Student: Which surface of the target does the binder cover? The target is an NYN domain-containing protein from Candidatus Saccharibacteria, possibly just one domain of it, and the binder is a nanobody.

Target: MNLREAKTYIYIDVSNIRHACLWSCGFVLDFIKLYNYLKEKYPNVQEIRYYEGISSSDSKKMEHFRFLSEKVGYKICSLSRKSYIEPPKYEKYRCANCGSLNNIKVLSKNVKLKSNIDVYLTSDLLECVARSKDPINIIILSCDGDYAEAIKATLRLSPDSCVTVLATPVTEINNCLSVRLKQLSRELDRSNYKLSNINNIRDYVAQSFEGGKNKLKK

Starting nanobody: QVQLQESGGGLVQAGGSLRLSCAASGIDISDAHLAWYRQTPGKQRERIAIIQKNGIAIYVDSVKGRFTISRDDAKNTMYLQMNSLIPEDTAVYYCNLLYISEYEELAFWGRGTQVTVSS

Co-folded model of the target and the binder:
């Protein structure tokens, strides 16, 4: 099958890949440059989906999403972030004097904001695969190993399709790439699964650091 | 602006030592993670050490035990002490400042300093 003419669908786990580029590779991802790179790199791009959670009170982020949709071309896929309090954690220790096993409650005091972006992305991905009659190209930007099962399901539903994960490389310091995504290369045929290194294209997709602060929209 | 300026590079014989400095201006380093990278021609920059804002230092295996990263937040400066140098350490060395919070993600780079280790 010649996938050069196949339709391409691109799914970006924004918070994950943005953090990974910064933490593992030391650069800030520029989503305008990224859009242009992806449109030029891959054939027959149908849509580029931008998955990021948002607080309903964040009017600046809402305006930025509108810009990304209307002026750049992303399909914005957002969920409201929800607050929760982390449950208490318990750890066991053995008393050095008497040998008895005891529990120590390790408390979390932080309120966490969370959204289920990975579930949303995965649902959209599998719906796209199920509706497609012909093999397709799928590009996922994330280091998160939770997508490994979705990738396998995609290829069971569409055996001639190709899934490319564009992620940061394995690093000795501050590695973000899940071992599960790397292990898929052993489990899947190279014609159907590719793990690509986003650091290789940093010169095309990174924000400039000249002239002071990088400008992040948050 | 924010500027990072490396110094202390140069030519050294194998087995020798160098101390690199990275002076920051326009930003307070006390809340930042600080890293050293190096690059040889035709290859990607590689992070070789990071010192986190909490003071924890992490190294790649190829420099562990020979290189020491440190920070002096009062002088707004990071250092890399490089001992037992070998020709494979020859590269341009870059300092990198990472500021990561809920509200901002910032990265800054120095211009680099050449280290050349002769046999």
């Amino acid at each position: 099958m010649n996938l050069r003419e196949a339709k391409t669908y691109i799914y970006i786990d924004v918070s994950n890949i943005r953090h990974a580029c910064l933490w593992s590779c030391g650069f800030v991802l520029d989503f305008i440059k990224l859009y242009n790179y992806l449109k030029e790199k891959y054939p027959n791009v149908q849509e580029i989906r931008y998955y990021e959670g948002i607080s309903s009170s964040d009017s600046k982020k809402m305006e930025h999403f509108r810009f990304l949709s209307e002026k750049v071309g992303y399909k914005i896929c957002s969920l409201s972030r929800k607050s929760y309090i982390e449950p208490p954690k318990y750890e066991k220790y053995r008393c050095a004097n008497c040998g008895s096993l005891n529990n120590i409650k390790v408390l979390s005091k932080n309120v966490k904001l969370k959204s289920n972006i990975d579930v949303y992305l995965t649902s959209d991905l599998l719906e796209c695969v199920a509706r497609s009659k012909d093999p397709i190209n799928i590009i996922i930007l994330s280091c998160d190993g939770d997508y490994a099962e979705a990738i396998k399901a995609t290829l069971r539903l569409s055996p001639d399709s190709c899934v490319t994960v564009l992620a940061t490389p394995v690093t000795e310091i501050n590695n973000c790439l899940s071992v599960r995504l790397k292990q898929l290369s052993r489990e899947l045929d190279r014609s159907n699964y590719k793990l690509s290194n986003i650091n290789n294209i940093r010169d095309y997709v990174a924000q400039s650091f000249e002239g002071g602060k990088n400008k992040l929209k948050k | 602006q924010v500027q990072l300026q490396e110094s202390g590079g140069g030519l050294v014989q194998a087995g020798g030592s160098l101390r690199l400095s990275c002076a920051a201006s326009g930003i307070d380093i006390s809340d930042a993670h600080l890293a050293w990278y190096r690059q040889t021609p035709g290859k990607q920059r590689e992070r070789i050490a990071i010192i986190q804002k909490n003071g924890i230092a992490i190294y790649v295996d190829s420099v562990k035990g020979r290189f020491t990263i440190s920070r002096d937040d009062a002088k707004n400066t990071m250092y890399l002490q490089m001992n037992s140098l070998i020709p494979e350490d020859t590269a341009v060395y870059y300092c990198n400042l990472l500021y990561i919070s809920e509200y901002e993600e910032l990265a800054f780079w120095g211009r680099g300093t050449q280290v050349t280790v002769s046999s």

Tutor: It covers a helix bearing the target's Arg18, Leu22 and Trp23, the adjoining loop from Gly26, a loop around Ile173, and the tail from Phe209. Numbering is sequential along each chain, rather than by an antibody scheme. All structures and binding effects here are computed estimates that no experiment has tested.

Student: The nanobody's CDR3 residues Ala107 and Phe108 only graze the target, around Gly26 and Asn214. What happens to binding with Ala107 to Val and Phe108 to Ile?

Tutor: Predicted binding deteriorates sharply, and no reliable pose emerges. Both new side chains branch close to the backbone, which might distort the loop, but the light original contacts explain little.

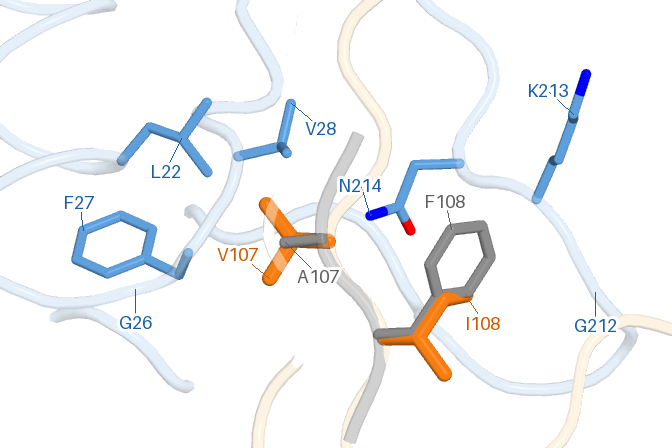
Ala107 to Val and Phe108 to Ile are overlaid near target Leu22, Gly26 and Asn214, with old side chains gray, new ones orange and target residues blue. Here and below, any dashes link polar atoms that lie close in one sampled model; some don't hold up in repeat predictions, and the text doesn't count them.

Student: In CDR3, Asn96 brushes target Gly26 and Ser101 has no lasting contact. Would Asn96 to Val with Ser101 to Thr tighten or loosen the grip?

Tutor: Loosen it greatly, the predictions say, leaving no dependable pose. Valine cannot hydrogen-bond through its side chain, which may matter beside the target's backbone, though either substitution could be responsible.

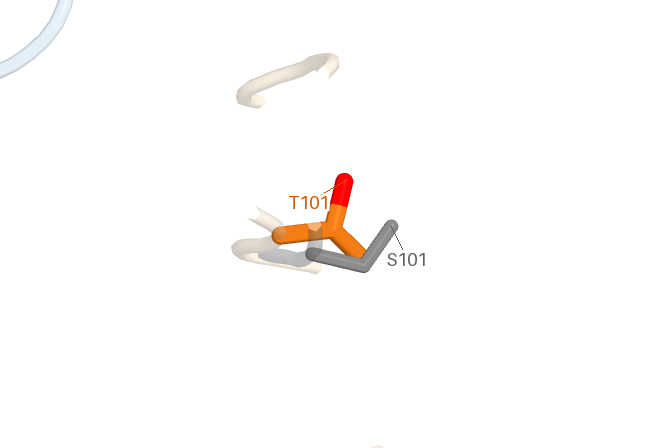
Ser101 to Thr is overlaid on the earlier pose, with no target residue close enough to draw.

Student: Ile50 in CDR2 rests against target Ile173, while Leu106 in CDR3 skims target Leu22, Val28 and Leu216. Should I expect Ile50 to Tyr with Leu106 to Glu to boost binding?

Tutor: No, expect a steep decline, with no convincing placement. Tyrosine may crowd Ile173, and glutamate brings a charge among hydrophobic neighbors.

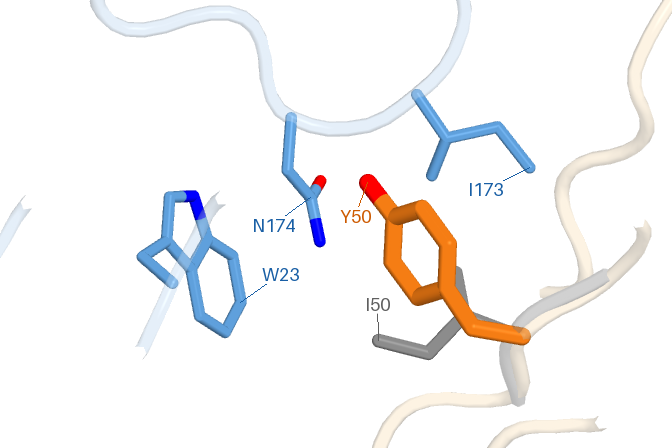
Ile50 to Tyr is overlaid near target Trp23, Ile173 and Asn174.

Student: Ile58 in CDR2 also meets target Ile173, and Leu98 in CDR3 lies against target Leu22. What happens with Ile58 to Gln and Leu98 to Ile?

Tutor: Binding probably improves, and this becomes the running best. Both residues keep their partners. Glutamine may suit the polar surroundings of target Asn174 while isoleucine stays hydrophobic against Leu22, but their contributions can't be separated.

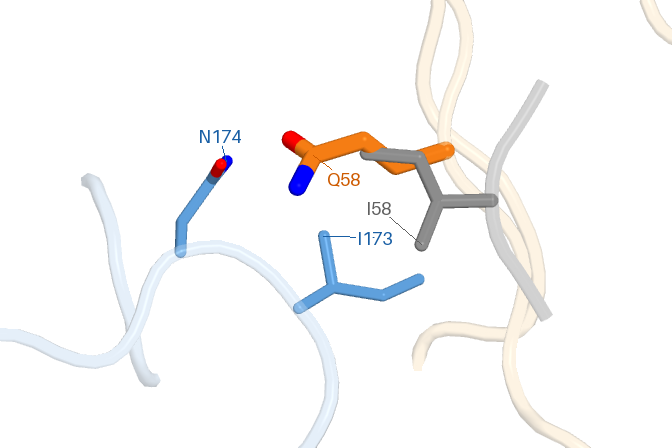
Ile58 to Gln appears beside target Ile173 and Asn174.

Student: In CDR2, Ile50 contacts target Ile173 and Gln52 leans on target Trp23. Would Ile50 to Val with Gln52 to Glu tighten or loosen the grip?

Tutor: Likely loosen it, so the running best stands. Val50 still reaches Ile173, but Glu52 has no steady partner. The smaller valine may fill the space less well, or the lost Trp23 contact may count.

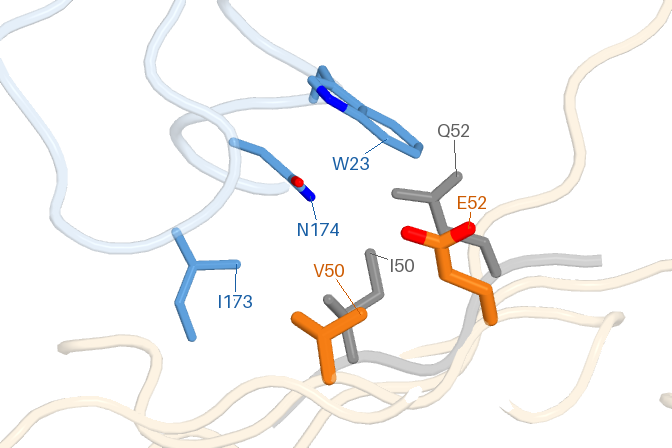
Ile50 to Val and Gln52 to Glu appear with target Trp23, Ile173 and Asn174.

Student: In CDR3, Ile100 sits against target Leu22 and Trp23, while Tyr103 has no regular partner. Should I expect a boost from Ile100 to Val with Tyr103 to Lys?

Tutor: No, expect little change, and neither is kept. Val100 only brushes Leu22, and Lys103 finds no partner either. Some packing at position 100 seems dispensable.

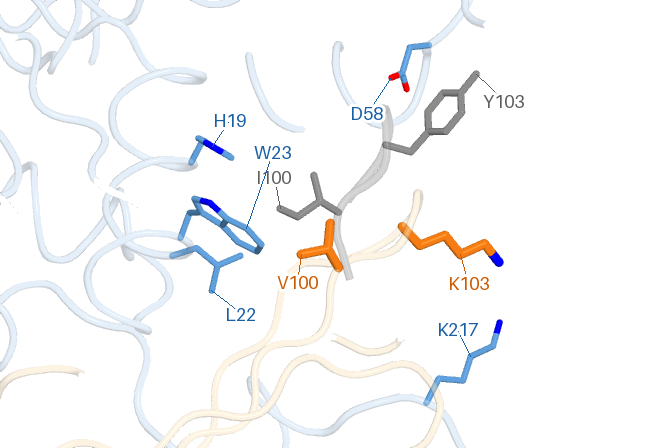
Ile100 to Val and Tyr103 to Lys appear with target His19, Leu22 and Trp23.

Student: Gln52 touches target Trp23, and Ala57, also in CDR2, makes no sustained contact. What happens with Gln52 to Glu and Ala57 to Ile?

Tutor: Binding probably improves, and both join the running best. Glu52 keeps the Trp23 contact this time, Ile57 stays clear of the target, and the nanobody's Asn96 gains a hydrogen bond to the target's Gly26 backbone. The benefit may be indirect. Since Glu52 is tolerated here, Val50 looks the likelier cause of the earlier decline.

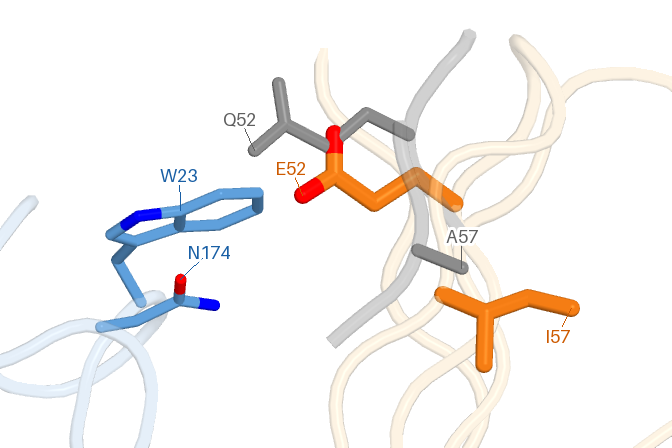
Gln52 to Glu and Ala57 to Ile appear near target Trp23 and Asn174.

Student: Asn96 now has that bond, and Leu106 lightly touches target Leu22 and Val28. Would Asn96 to Pro with Leu106 to Gly tighten or loosen the grip?

Tutor: The modeled grip loosens drastically, with no trustworthy pose. Proline cannot donate that bond and restricts the backbone, while glycine removes a hydrophobic side chain and adds flexibility. Either could unsettle CDR3.

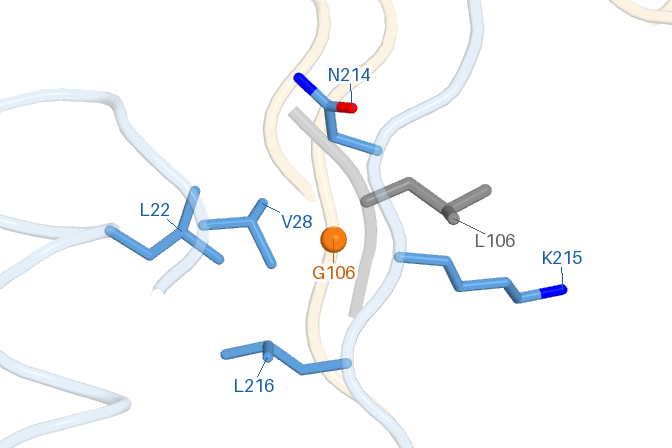
Leu106 to Gly appears near target Leu22, Val28 and Leu216.

Student: His33 in CDR1 lies against target Trp23, and Phe108 grazes target Phe209. Should I expect His33 to Thr with Phe108 to Leu to boost binding?

Tutor: No, expect a decline. Thr33 hardly reaches Trp23. Leu108 settles against Phe209, but the nanobody's framework Trp109 loses its hold there. That looks like one contact traded for another, while Trp23 loses a neighboring ring.

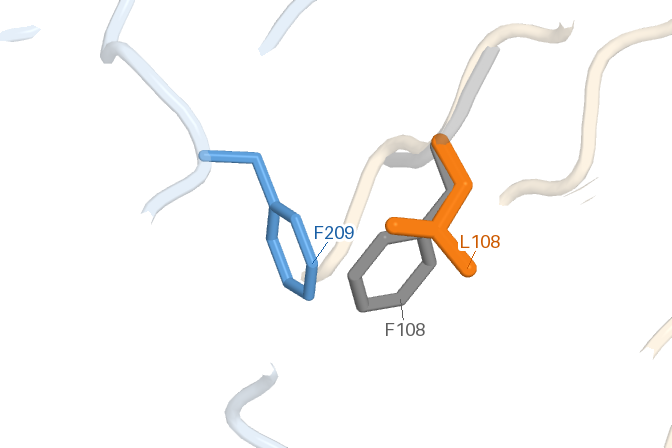
Phe108 to Leu appears beside target Phe209, with the old binder laid onto the new pose.

Student: Asn96 bonds to target Gly26, and Ile98 contacts target Leu22. What happens with Asn96 to Leu and Ile98 to Met?

Tutor: Binding probably deteriorates. Leu96 has no stable contact, while Met98 spreads across target His19, Leu22 and Trp23. The pose shifts, and the nanobody's framework Tyr37 swaps its bonds to the target's Cys25 and Gly26 backbone for one to Leu22. Its Arg45 bonds to Gly26, but Glu52 leaves Trp23. The new contacts apparently don't repay the old arrangement.

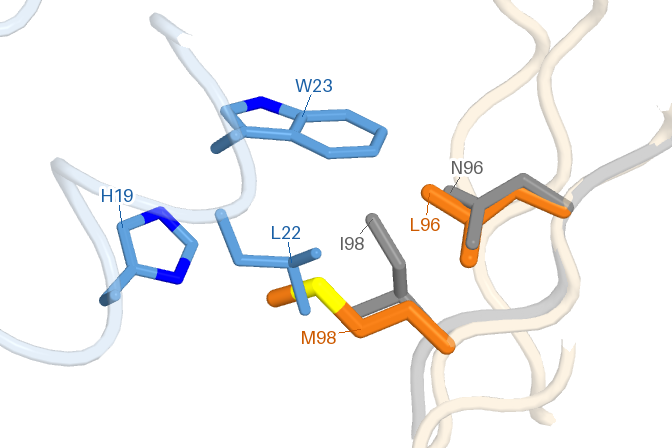
Ile98 to Met and Asn96 to Leu appear near target His19, Leu22 and Trp23, with the old binder laid onto the new pose.

Student: Ile98 rests on target Leu22, and Leu106 skims target Leu22 and Val28. Would Ile98 to Ser with Leu106 to Tyr tighten or loosen the grip?

Tutor: Loosen it severely, by prediction. Ser98 scarcely touches Leu22, and Tyr106 lies against target Lys215. The nanobody's Tyr37 and Asn96 lose their backbone bonds, suggesting that hydrophobic packing around Leu22 helps hold them in place.

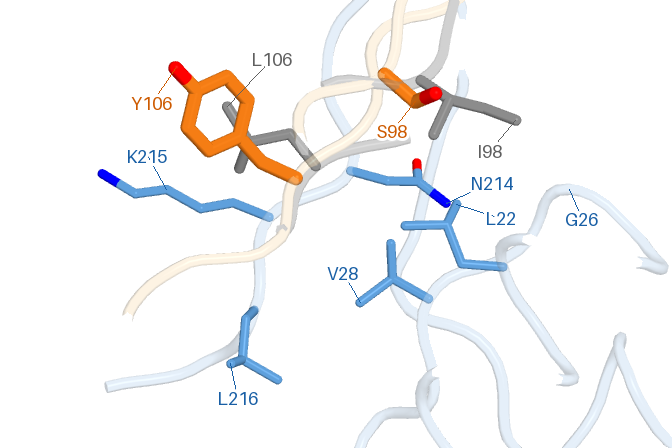
Leu106 to Tyr and Ile98 to Ser appear with target Leu22, Val28 and Lys215.

Student: Tyr59 in CDR2 brushes target Ile173, and Ile100 contacts target Leu22 and Trp23. Should I expect a boost from Tyr59 to Val with Ile100 to Val?

Tutor: No, expect about the same binding, so the running best stays. Val59 still brushes Ile173, and Val100 just grazes Leu22. Position 59 seems peripheral, and valine again appears tolerable at 100.

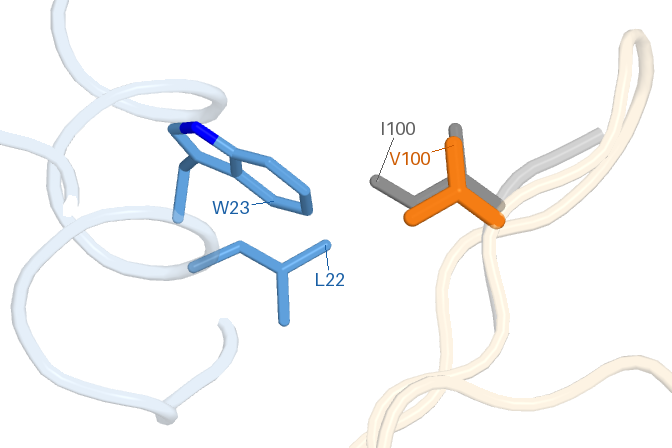
Ile100 to Val appears beside target Leu22 and Trp23.

Student: Glu105 in CDR3 forms a salt bridge with target Arg18 and touches Leu22, as Ile100 does along with Trp23. What happens with Ile100 to Val and Glu105 to Phe?

Tutor: Binding probably deteriorates. Val100 keeps only Leu22. Phe105 lies against Arg18 and Leu22 without pairing charges, and Asn96 loses its bond. As Val100 seems harmless in earlier variants, the missing salt bridge is the likelier cause.

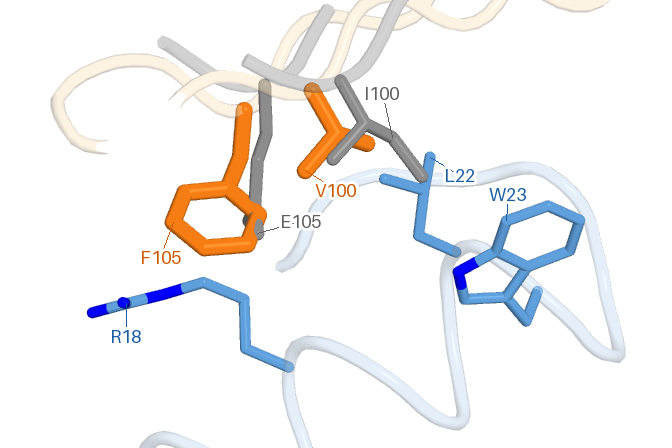
Glu105 to Phe and Ile100 to Val appear with target Arg18, Leu22 and Trp23.

Student: Ile50 meets target Ile173, and Glu105 pairs with target Arg18. Would Ile50 to Thr with Glu105 to Ser tighten or loosen the grip?

Tutor: It is predicted to loosen greatly. Thr50 still meets Ile173, but Ser105 loses the salt bridge and only skims its neighbors. The nanobody also loses Tyr37's bond to Cys25, Asn96's to Gly26 and Trp109's contact with Phe209. Small polar residues may weaken both sites together.

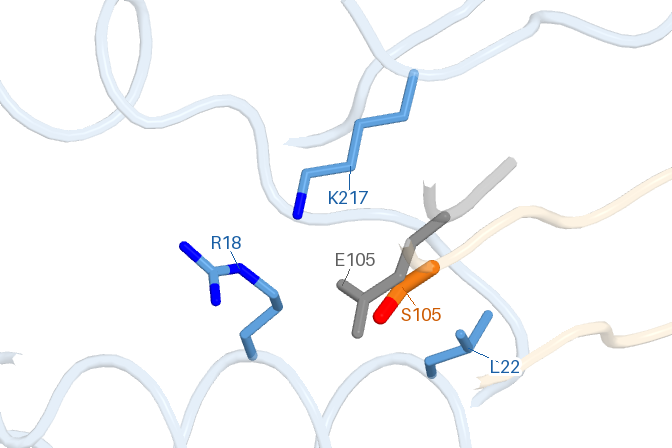
Glu105 to Ser appears near target Arg18, Leu22 and Lys217.

Student: Asn96 bonds to target Gly26, and Ala107 now nestles against target Phe27. Should I expect Asn96 to Thr with Ala107 to Phe to boost binding?

Tutor: No, expect a decline. Thr96 makes no lasting contact, while Phe107 presses on target Leu22, Gly26 and Val28. The pose shifts, creating contacts elsewhere but costing the nanobody Tyr37's backbone bonds and Gln58's bond to target Asn174. Threonine may be too short, or the ring too bulky.

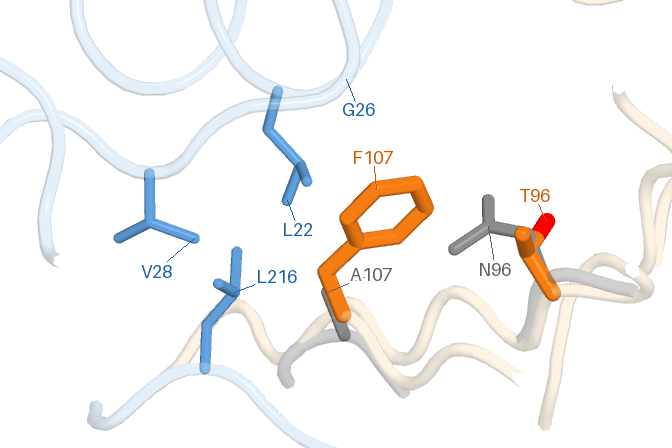
Ala107 to Phe and Asn96 to Thr appear near target Leu22, Gly26 and Val28, with the old binder laid onto the new pose.

Student: Gln58 touches target Ile173 and bonds to Asn174, while Ile98 contacts target Leu22. What happens with Gln58 to Glu and Ile98 to Glu?

Tutor: Predicted binding collapses, without a credible pose. Burying a charge against Leu22 is probably costly, and Glu58 may be unwelcome on the loop carrying the target's acidic Glu172.

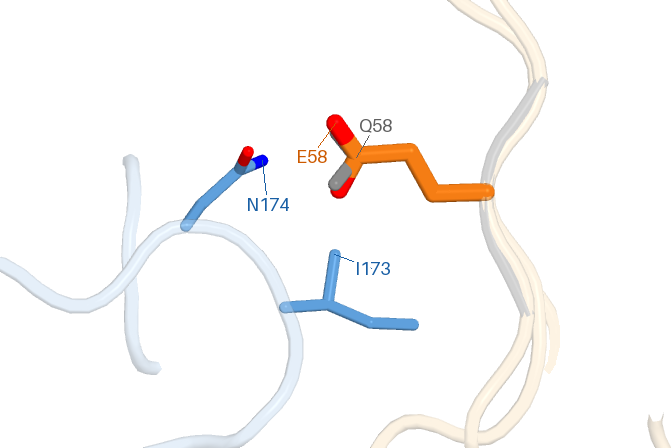
Gln58 to Glu is overlaid beside target Ile173 and Asn174.

Student: Ile98 and Ile100 both lean on target Leu22, and Ile100 also on Trp23. Would Ile98 to Val with Ile100 to Val tighten or loosen the grip?

Tutor: Likely loosen it a great deal. Val98 still contacts Leu22, but Val100 hardly does. The nanobody's Tyr37 loses its bond to Cys25, although its Gln44 and Arg47 gain bonds elsewhere. Given the earlier tolerance of Val100, position 98 probably needs more bulk, at least when both shrink.

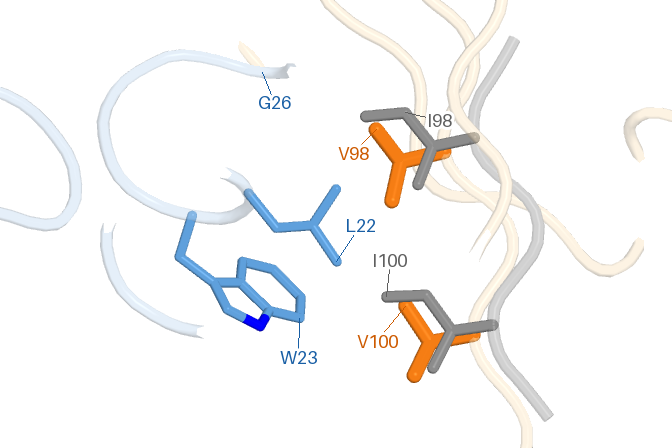
Ile98 to Val and Ile100 to Val appear with target Leu22, Trp23 and Gly26.

Student: Ala32 in CDR1 has no steady partner, and Ile100 contacts target Leu22 and Trp23. Should I expect a boost from Ala32 to Phe with Ile100 to Met?

Tutor: Yes, a boost is likely, and both are kept. Phe32 stays off the target, and Met100 retains both partners. The nanobody's Ile98 now also reaches Trp23 and Gly26, and its Gln44 bonds to target Asn199. Flexible methionine may let the helix seat more snugly, though Phe32 could help indirectly.

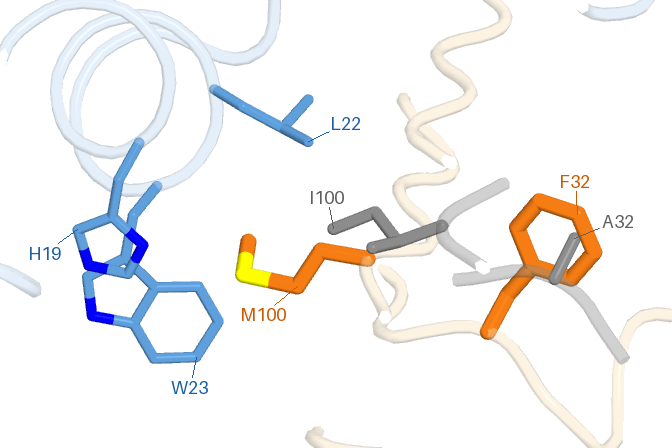
Ile100 to Met and Ala32 to Phe appear near target His19, Leu22 and Trp23.

Student: Which design is best overall?

Tutor: That last variant, predicted to bind far better than the start, with a confidently modeled interface. It carries Phe32, Glu52, Ile57, Gln58, Ile98 and Met100.

Its sequence: QVQLQESGGGLVQAGGSLRLSCAASGIDISDFHLAWYRQTPGKQRERIAIIEKNGIIQYVDSVKGRFTISRDDAKNTMYLQMNSLIPEDTAVYYCNLIYMSEYEELAFWGRGTQVTVSS

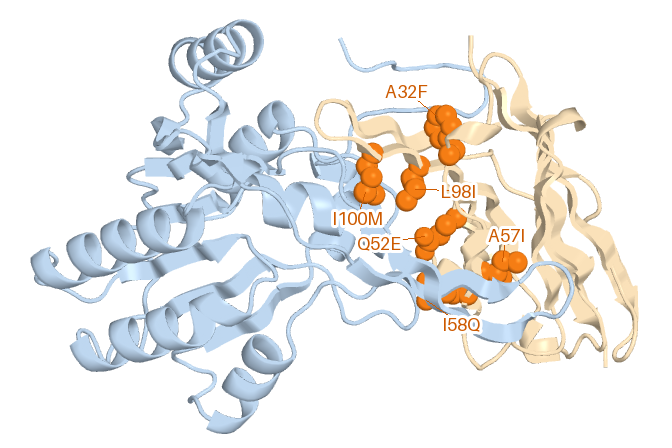
The whole complex shows the target in pale blue, the nanobody in pale orange and the changed side chains as orange spheres.

Student: So what does this target want from a binder?

Tutor: The predictions favor hydrophobic cover for the target's Leu22 and Trp23, from the nanobody's Ile98 and Met100, with His33 and Glu52 alongside Trp23. They favor hydrogen bonds from the nanobody's Tyr37, Arg47, Asn96 and Trp109 to the target backbone between Trp23 and Gly26, and an acidic residue at 105 for target Arg18. Target Ile173 suits isoleucine at 50, with a neutral amide at 58 reaching Asn174.

Because substitutions come in pairs, individual preferences remain inferences. The predictions argue against shrinking or charging position 98, replacing Asn96, Glu105, Ile50 or Leu106 with the residues tried, enlarging Ala107, and adding contacts at the expense of those backbone bonds.